The target is the signal recognition particle 19 kDa protein from Ignisphaera.

Target sequence: MSKEVREREYVVWPQYFDCDLSRKYGRKVSRELCVSKPSIKEIELACLELGFECRVNDSKLYPRSWFVTRGCVYIRCNTSKSSLLKLLAKKLQEIRQKRGAK

Starting binder: HHEEDEEAEDLRGIGRMLAMMREYRRRRERMSKEEQLRAIERMKRAAERNIHDRDIRRFFLNQLDRMAEAVRQ

Predicted complex (target, then binder):
Amino acid sequence: MSKEVREREYVVWPQYFDCDLSRKYGRKVSRELCVSKPSIKEIELACLELGFECRVNDSKLYPRSWFVTRGCVYIRCNTSKSSLLKLLAKKLQEIRQKRGAK
Amino acid sequence: HHEEDEEAEDLRGIGRMLAMMREYRRRRERMSKEEQLRAIERMKRAAERNIHDRDIRRFFLNQLDRMAEAVRQ
């Protein structure tokens, strides 16, 4: 009763973190947390570095902005989706920071 | 009264924790098991101080517990 272990699988779309999109087209994090044109590969790397189990579907389409990018990541975790997205967003920024020199 | 402040602090706290863990990974090869376990304990205390969101805090504490278990192996 005192321990809440809740494990869920969430669908996470690259559009969630895309600073080039409005919330209408799928962004779910604030513009200060987002990155430009995030890829499925970067989200998978973020999952790996955070230690989440995940699987990729690189052919599924996001209804409102399918023309921007394809695919999604299914992530298994015991946090809320809001908490997961904050963790992923910060990790994506870290990944971009390390890659920015390239 | 200050829930918005806590969220902003948590976002900064996540960044801080990720940086500490990255630095630990960089240094660990030069550390004894005892030093590694002490560094992990310091990181656990930092997670408790820096993160107000229970789910995010538990995430970091669980990660750090797994790291400590790996050191003991």
């Amino acid at each position: 009763m005192s321990k809440e272990v809740r494990e869920r699988e969430y669908v996470v779309w690259p559009q969630y973190f895309d600073c080039d999109l409005s919330r209408k087209y799928g962004r779910k994090v604030s513009r200060e947390l987002c990155v430009s044109k995030p890829s499925i590969k970067e989200i998978e790397l973020a999952c790996l570095e955070l230690g989440f189990e995940c699987r990729v579907n690189d052919s599924k389409l996001y209804p409102r902005s399918w023309f921007v990018t394809r695919g999604c990541v299914y992530i298994r975790c015991n946090t809320s989706k809001s908490s997961l997205l904050k963790l992923l967003a910060k990790k994506l920024q870290e990944i971009r920071q390390k890659r920015g020199a390239k | 009264h200050h829930e918005e402040d806590e969220e902003a602090e948590d976002l900064r706290g996540i960044g801080r924790m990720l940086a500490m863990m990255r630095e630990y990974r960089r240094r660990r090869e030069r550390m004894s098991k005892e030093e590694q376990l002490r560094a992990i304990e310091r990181m656990k205390r930092a997670a408790e101080r820096n993160i107000h969101d229970r789910d995010i805090r538990r995430f970091f504490l669980n990660q750090l517990d797994r790291m400590a278990e790996a050191v003991r192996q």

All structures here, and all verdicts on whether a mutation strengthens, weakens or preserves binding, are computed rather than measured.

What does Ile14Thr do to the starting binder, our first running best? Ile14, in helix 1, packs against the target's Leu87 and Lys90.

Prediction: Affinity decreases sharply, and no reliable bound structure emerges. Threonine is smaller and more polar, and probably cannot fill the same nonpolar space.

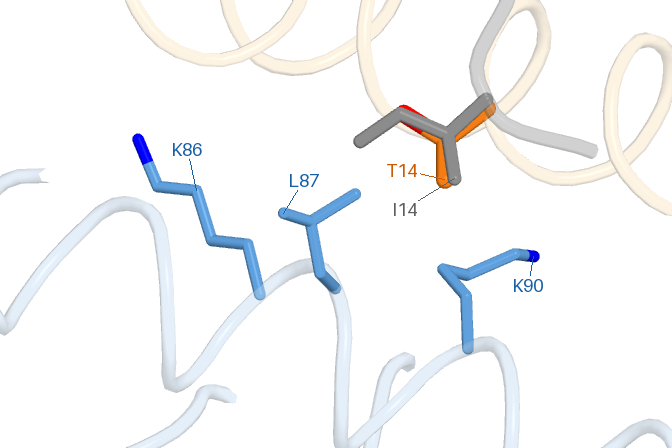
Ile14Thr beside target Lys86, Leu87 and Lys90, with the old side chain gray, the new one orange and target residues blue. Here and below, any dashes link polar atoms that lie close in one sampled model; the text counts only contacts that most of the models share.

How does Leu11Gln fare? One turn earlier in the helix, Leu11 rests on the target's Leu33 and Lys86.

Prediction: The mutation is harmful. Glutamine still touches Leu33 and hydrogen-bonds to target Ser30, but leaves Lys86. The polar bond seemingly does not repay the lost packing.

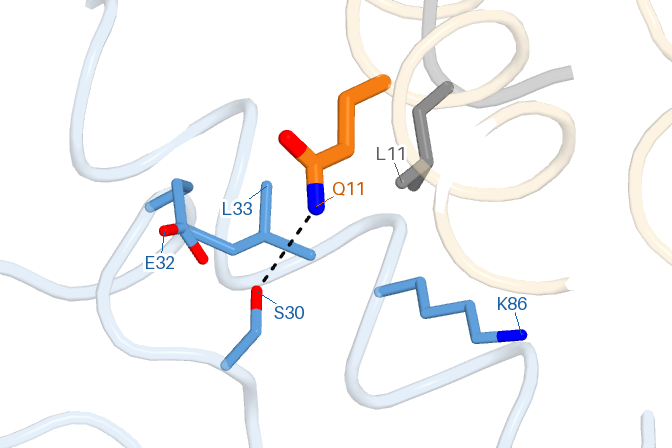
Leu11Gln with target Ser30, Glu32, Leu33 and Lys86.

What about Glu7Ala? Glu7, in helix 1, lies against target Lys86 and forms a salt bridge with it.

Prediction: Affinity decreases. Alanine makes no lasting contact, although binder Asp55 gains hydrogen bonds to target Ser80 and Ser83. Losing both the packing and the charge pair is the likely cost.

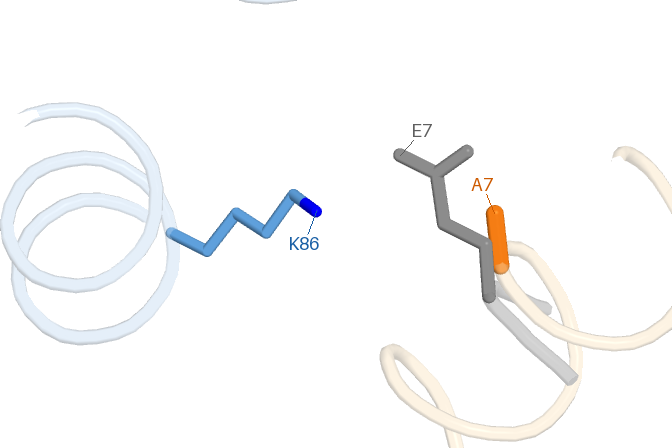
Glu7Ala with target Lys86.

What follows from Glu7Arg/Ile14His/Phe59Tyr? Glu7 pairs with target Lys86, Ile14 covers Leu87 and Lys90, and Phe59, in helix 3, sits against the target's Leu50, Phe52 and Leu87.

Prediction: The combination is very harmful, leaving the binder's placement uncertain. It reverses a charge and adds polar groups at two nonpolar contacts, but the blame cannot be divided.

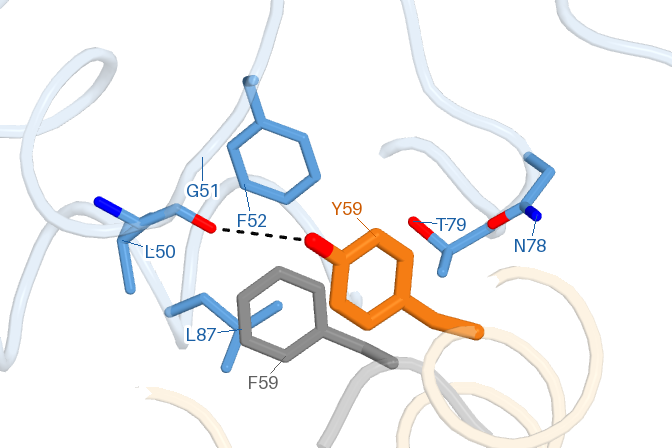
Phe59Tyr near target Leu50, Phe52 and Leu87.

And Leu11Met/Gly15Lys/Phe59Tyr? Leu11 touches target Leu33 and Lys86, Gly15 in helix 1 grazes Lys90, and Phe59 meets Leu50, Phe52 and Leu87.

Prediction: Affinity falls steeply, with no dependable model of the complex. The new lysine may repel target Lys90, though either accompanying mutation could be responsible.

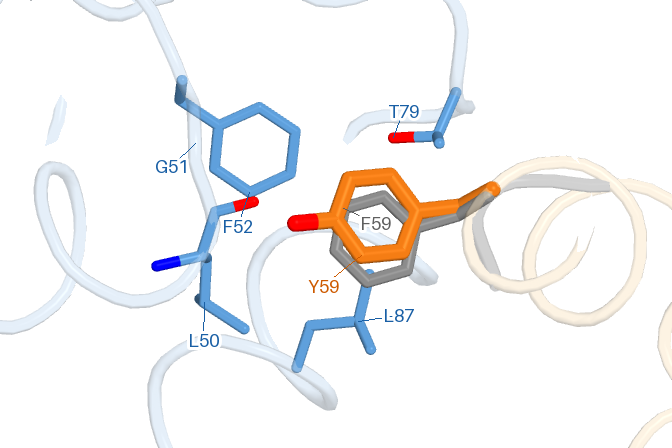
Phe59Tyr, overlaid on the earlier design's pose, with target Leu50, Phe52 and Leu87.

What happens with Leu11Arg, which puts a long, charged side chain where leucine meets target Leu33 and Lys86?

Prediction: Affinity decreases. Arginine packs against target Glu32 and Leu33. Binder Ile56 gains contact with target Leu87, but Ile14 loses it, and the Glu7 salt bridge breaks. As with glutamine, a polar replacement seems to seat helix 1 less well.

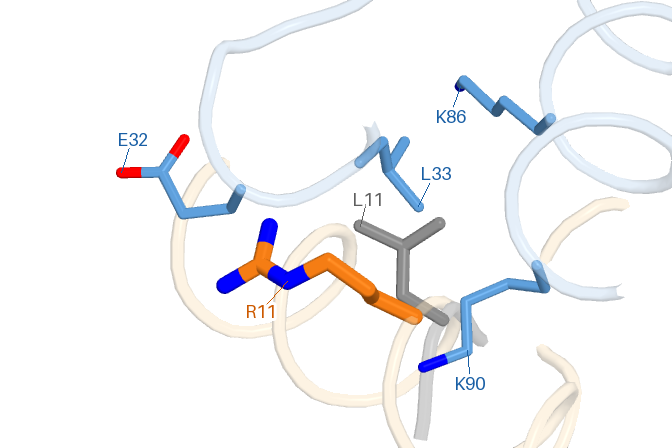
Leu11Arg with target Glu32, Leu33, Lys86 and Lys90.

How does Gln63Asn compare? Gln63, in helix 3, hydrogen-bonds to the backbone of target Leu50.

Prediction: The mutation is harmless, with affinity about unchanged, and it is not kept. The shorter amide only brushes Leu50, suggesting that this bond contributes little.

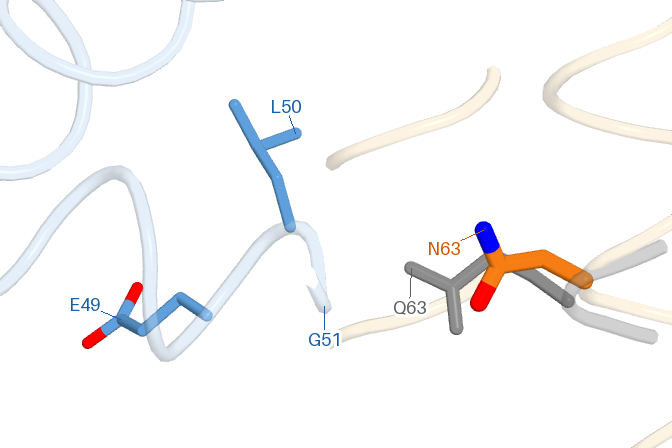
Gln63Asn with target Glu49, Leu50 and Gly51.

What comes of Leu18Phe/Arg54Tyr/Phe59Leu? Leu18, in helix 1, lies on target Lys90 and Lys91. In helix 3, Arg54 has no stable partner, while Phe59 contacts target Leu50, Phe52 and Leu87.

Prediction: A large decrease in affinity follows, without a trustworthy bound arrangement. Crowding at 18 or losing the ring at 59 could matter, but neither is tested alone.

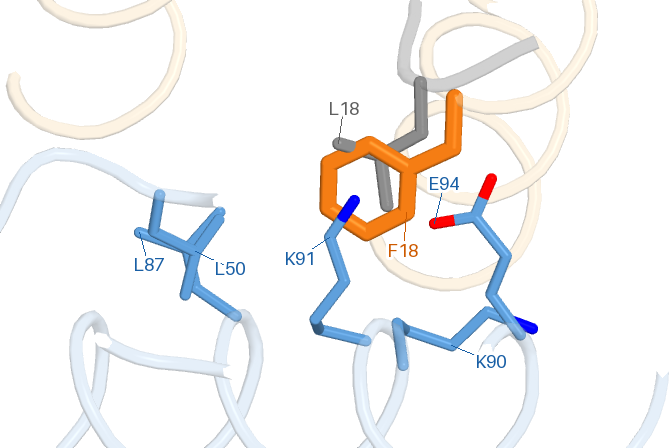
Leu18Phe among target Leu50, Leu87, Lys90, Lys91 and Glu94.

What about Leu11Glu/Asp55Glu/Gln63Arg? Leu11 packs against target Leu33 and Lys86. Asp55, in helix 3, touches target Thr79 and bonds to the Ser80 backbone, and Gln63 bonds to the Leu50 backbone.

Prediction: The trio is strongly harmful, and the binder cannot be placed with confidence. A charge at 11 fits the earlier losses there, though the other mutations may share the blame.

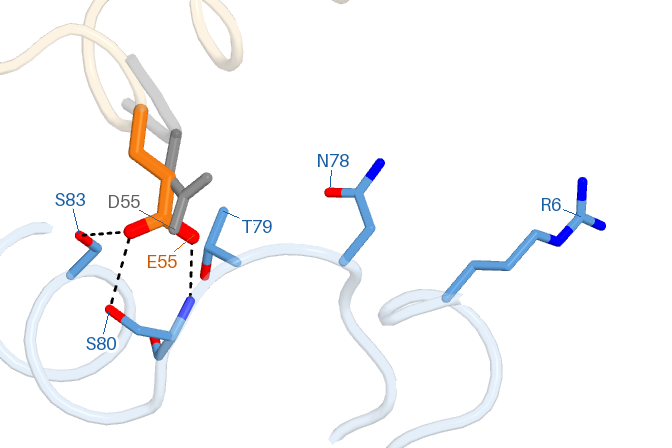
Asp55Glu near target Asn78, Thr79, Ser80 and Ser83.

What does Glu7Asp do, shortening the acid that packs and pairs with target Lys86?

Prediction: Affinity decreases. Yet the salt bridge survives, binder Asp10 adds another to Lys86, and binder Leu11 and Ile14 gain packing on target Lys90 and Lys86 respectively. Only the packing from position 7 is lost, so length may matter, but the contacts do not readily explain the result.

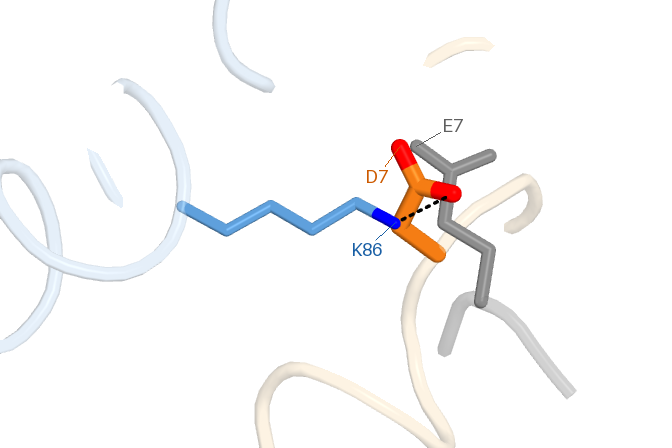
Glu7Asp with target Lys86, the old binder overlaid on the new pose.

How does Glu7Ala/Leu11His/Gln63Phe fare? Glu7 and Leu11 both contact target Lys86, Leu11 also touches Leu33, and Gln63 bonds to the Leu50 backbone.

Prediction: Affinity drops greatly. Ala7 touches nothing steadily, His11 keeps only Leu33, and Phe63 packs against Leu50, while binder Asp55 gains contacts with target Ser80 and Ser83. Giving up both contacts with Lys86 is one plausible cause.

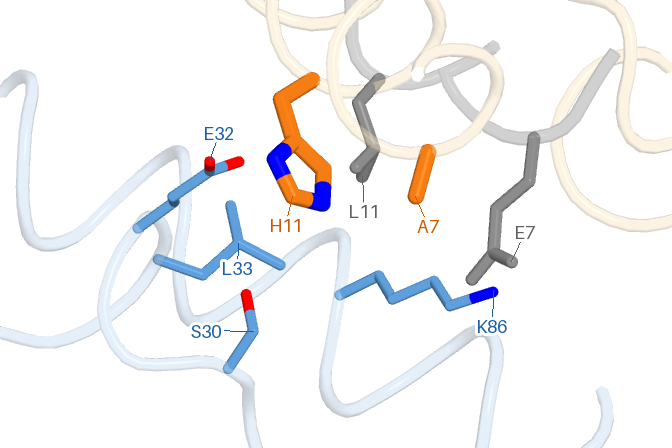
Leu11His and Glu7Ala with target Ser30, Glu32, Leu33 and Lys86.

What of Ile14Leu, which exchanges one isomer for another against target Leu87 and Lys90?

Prediction: It is very harmful, and no convincing complex forms in the model. Leucine is equally large and nonpolar but branches farther from the backbone. Taken with threonine, this suggests the site needs isoleucine's shape as well as its bulk.

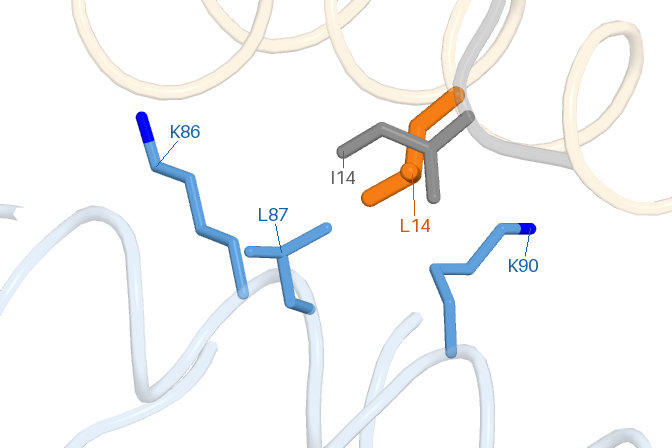
Ile14Leu with target Lys86, Leu87 and Lys90.

What follows from Leu18Glu/Asp53Glu/Phe59Arg? Leu18 rests on target Lys90 and Lys91. Asp53, in the loop before helix 3, hydrogen-bonds to target Ser83, and Phe59 lies against Leu50, Phe52 and Leu87.

Prediction: Affinity decreases greatly, and the bound position is unresolved. Two nonpolar contacts become charged, a likely penalty, though no mutation is isolated.

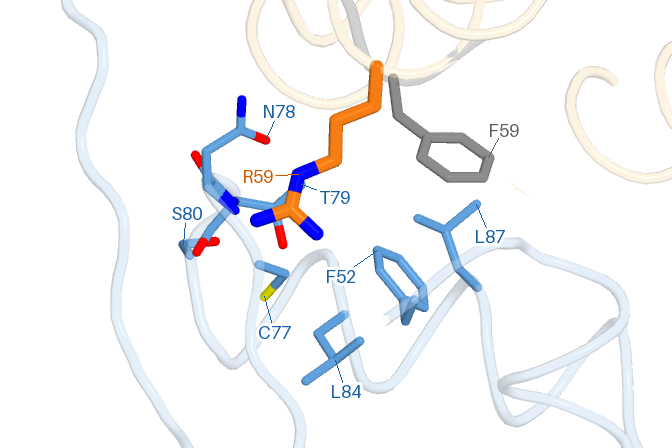
Phe59Arg, overlaid on the earlier design's pose, near target Phe52, Thr79, Leu84 and Leu87.

And Glu7Arg/Arg22His/Arg25Ile, all in helix 1? Glu7 and Arg22 pack and form salt bridges with target Lys86 and Glu94 respectively, while Arg25 has no regular partner.

Prediction: The set is strongly harmful. Arg7 turns to target Ser30 and pairs with Glu32, His22 packs and hydrogen-bonds with target Lys98, and Ile25 stays free. Binder Asp55 gains a bond to target Ser83. Abandoning Lys86 may contribute, as it seems to with Glu7Ala.

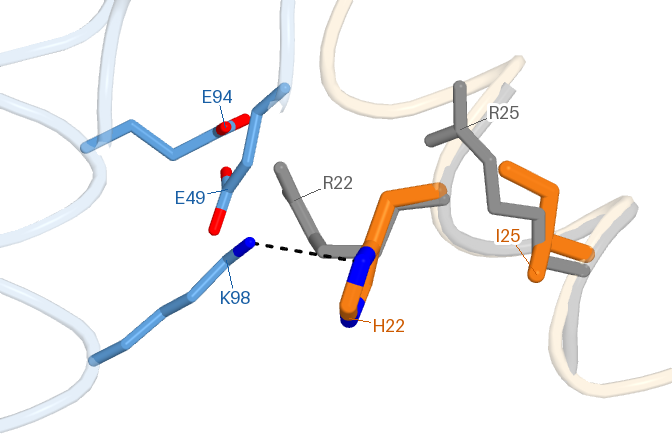
Arg22His and Arg25Ile with target Glu49, Glu94 and Lys98.

What does Arg22Glu do, reversing the charge that pairs with target Glu94?

Prediction: It is harmless, with no clear change in affinity, and the running best stands. The two glutamates now sit close together, so the original salt bridge apparently gives little net benefit, as is common for exposed charge pairs.

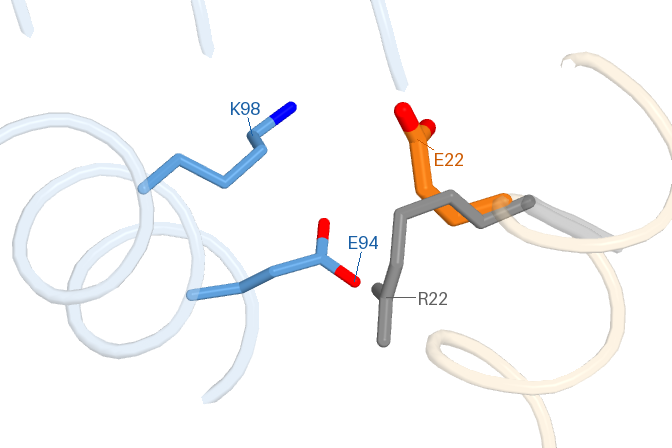
Arg22Glu with target Glu94 and Lys98.

How about Arg22Ser, with a small, neutral side chain replacing the arginine that packs and pairs with target Glu94?

Prediction: Affinity increases, and this becomes the running best. Serine hydrogen-bonds to Glu94, and binder Asp55 gains a bond to target Ser80. A short side chain may make its bond with less loss of freedom than arginine, and without glutamate's repulsion.

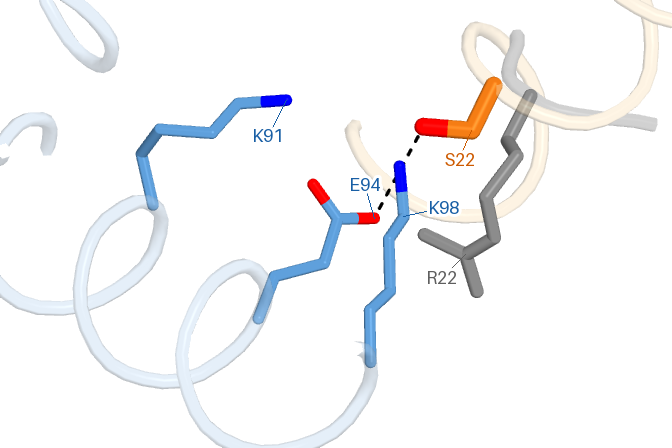
Arg22Ser with target Lys91, Glu94 and Lys98.

With Ser22 in place, what does Gly15Asp/Asp53Glu/Phe59His do? Gly15 grazes target Lys90, Asp53 bonds to Ser83, and Phe59 packs against Leu50, Phe52 and Leu87.

Prediction: The combination is helpful and is carried forward. Asp15 packs and forms a salt bridge with Lys90, while Glu53 only skims Ser83. His59 keeps Phe52 and Leu87 and hydrogen-bonds to the Leu50 backbone. Binder Leu11, Ser22 and Gln63 also reach target Lys90, Lys98 and the Glu49 backbone respectively. The new charge pair and the polar ring are both plausible contributors, but neither can be credited alone.

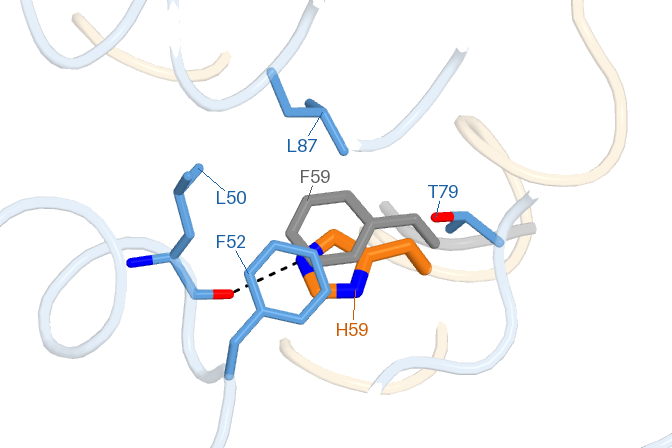
Phe59His with target Leu50, Phe52, Thr79 and Leu87.

The best design overall carries Gly15Asp/Arg22Ser/Asp53Glu/Phe59His, with a confidently modelled interface and higher predicted affinity than the start.

Final binder: HHEEDEEAEDLRGIDRMLAMMSEYRRRRERMSKEEQLRAIERMKRAAERNIHERDIRRHFLNQLDRMAEAVRQ

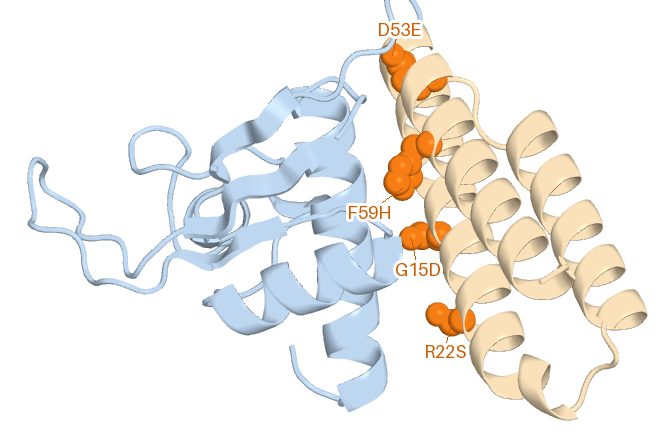
The final complex, with the target pale blue, the binder pale orange and the mutated side chains as orange spheres.

What, then, does this target want? The predictions favor nonpolar packing along its helix bearing Lys86, Leu87, Lys90 and Lys91. Binder position 14 is especially demanding, preferring isoleucine even to leucine, and position 11 prefers leucine to polar or charged residues. Leu18, Ile56 and Phe60 complete this surface, though none is varied alone. At 59 the better designs keep a ring against target Phe52 and Leu87, either phenylalanine or histidine; tyrosine, leucine and arginine appear only in combinations that fare badly.

Around that core, the predictions favor a small hydrogen-bonding residue at binder position 22, facing target Glu94 and Lys98. The best design also has an acid at 15 beside target Lys90 and keeps Asp55 bonded to target Ser80 and Ser83, while 63 tolerates either amide. Glutamate is preferred at 7, although its contact with target Lys86 is not evident in the final model. Avoid shortening that side chain, reshaping Ile14, or trading nonpolar packing at 11 for polar contacts.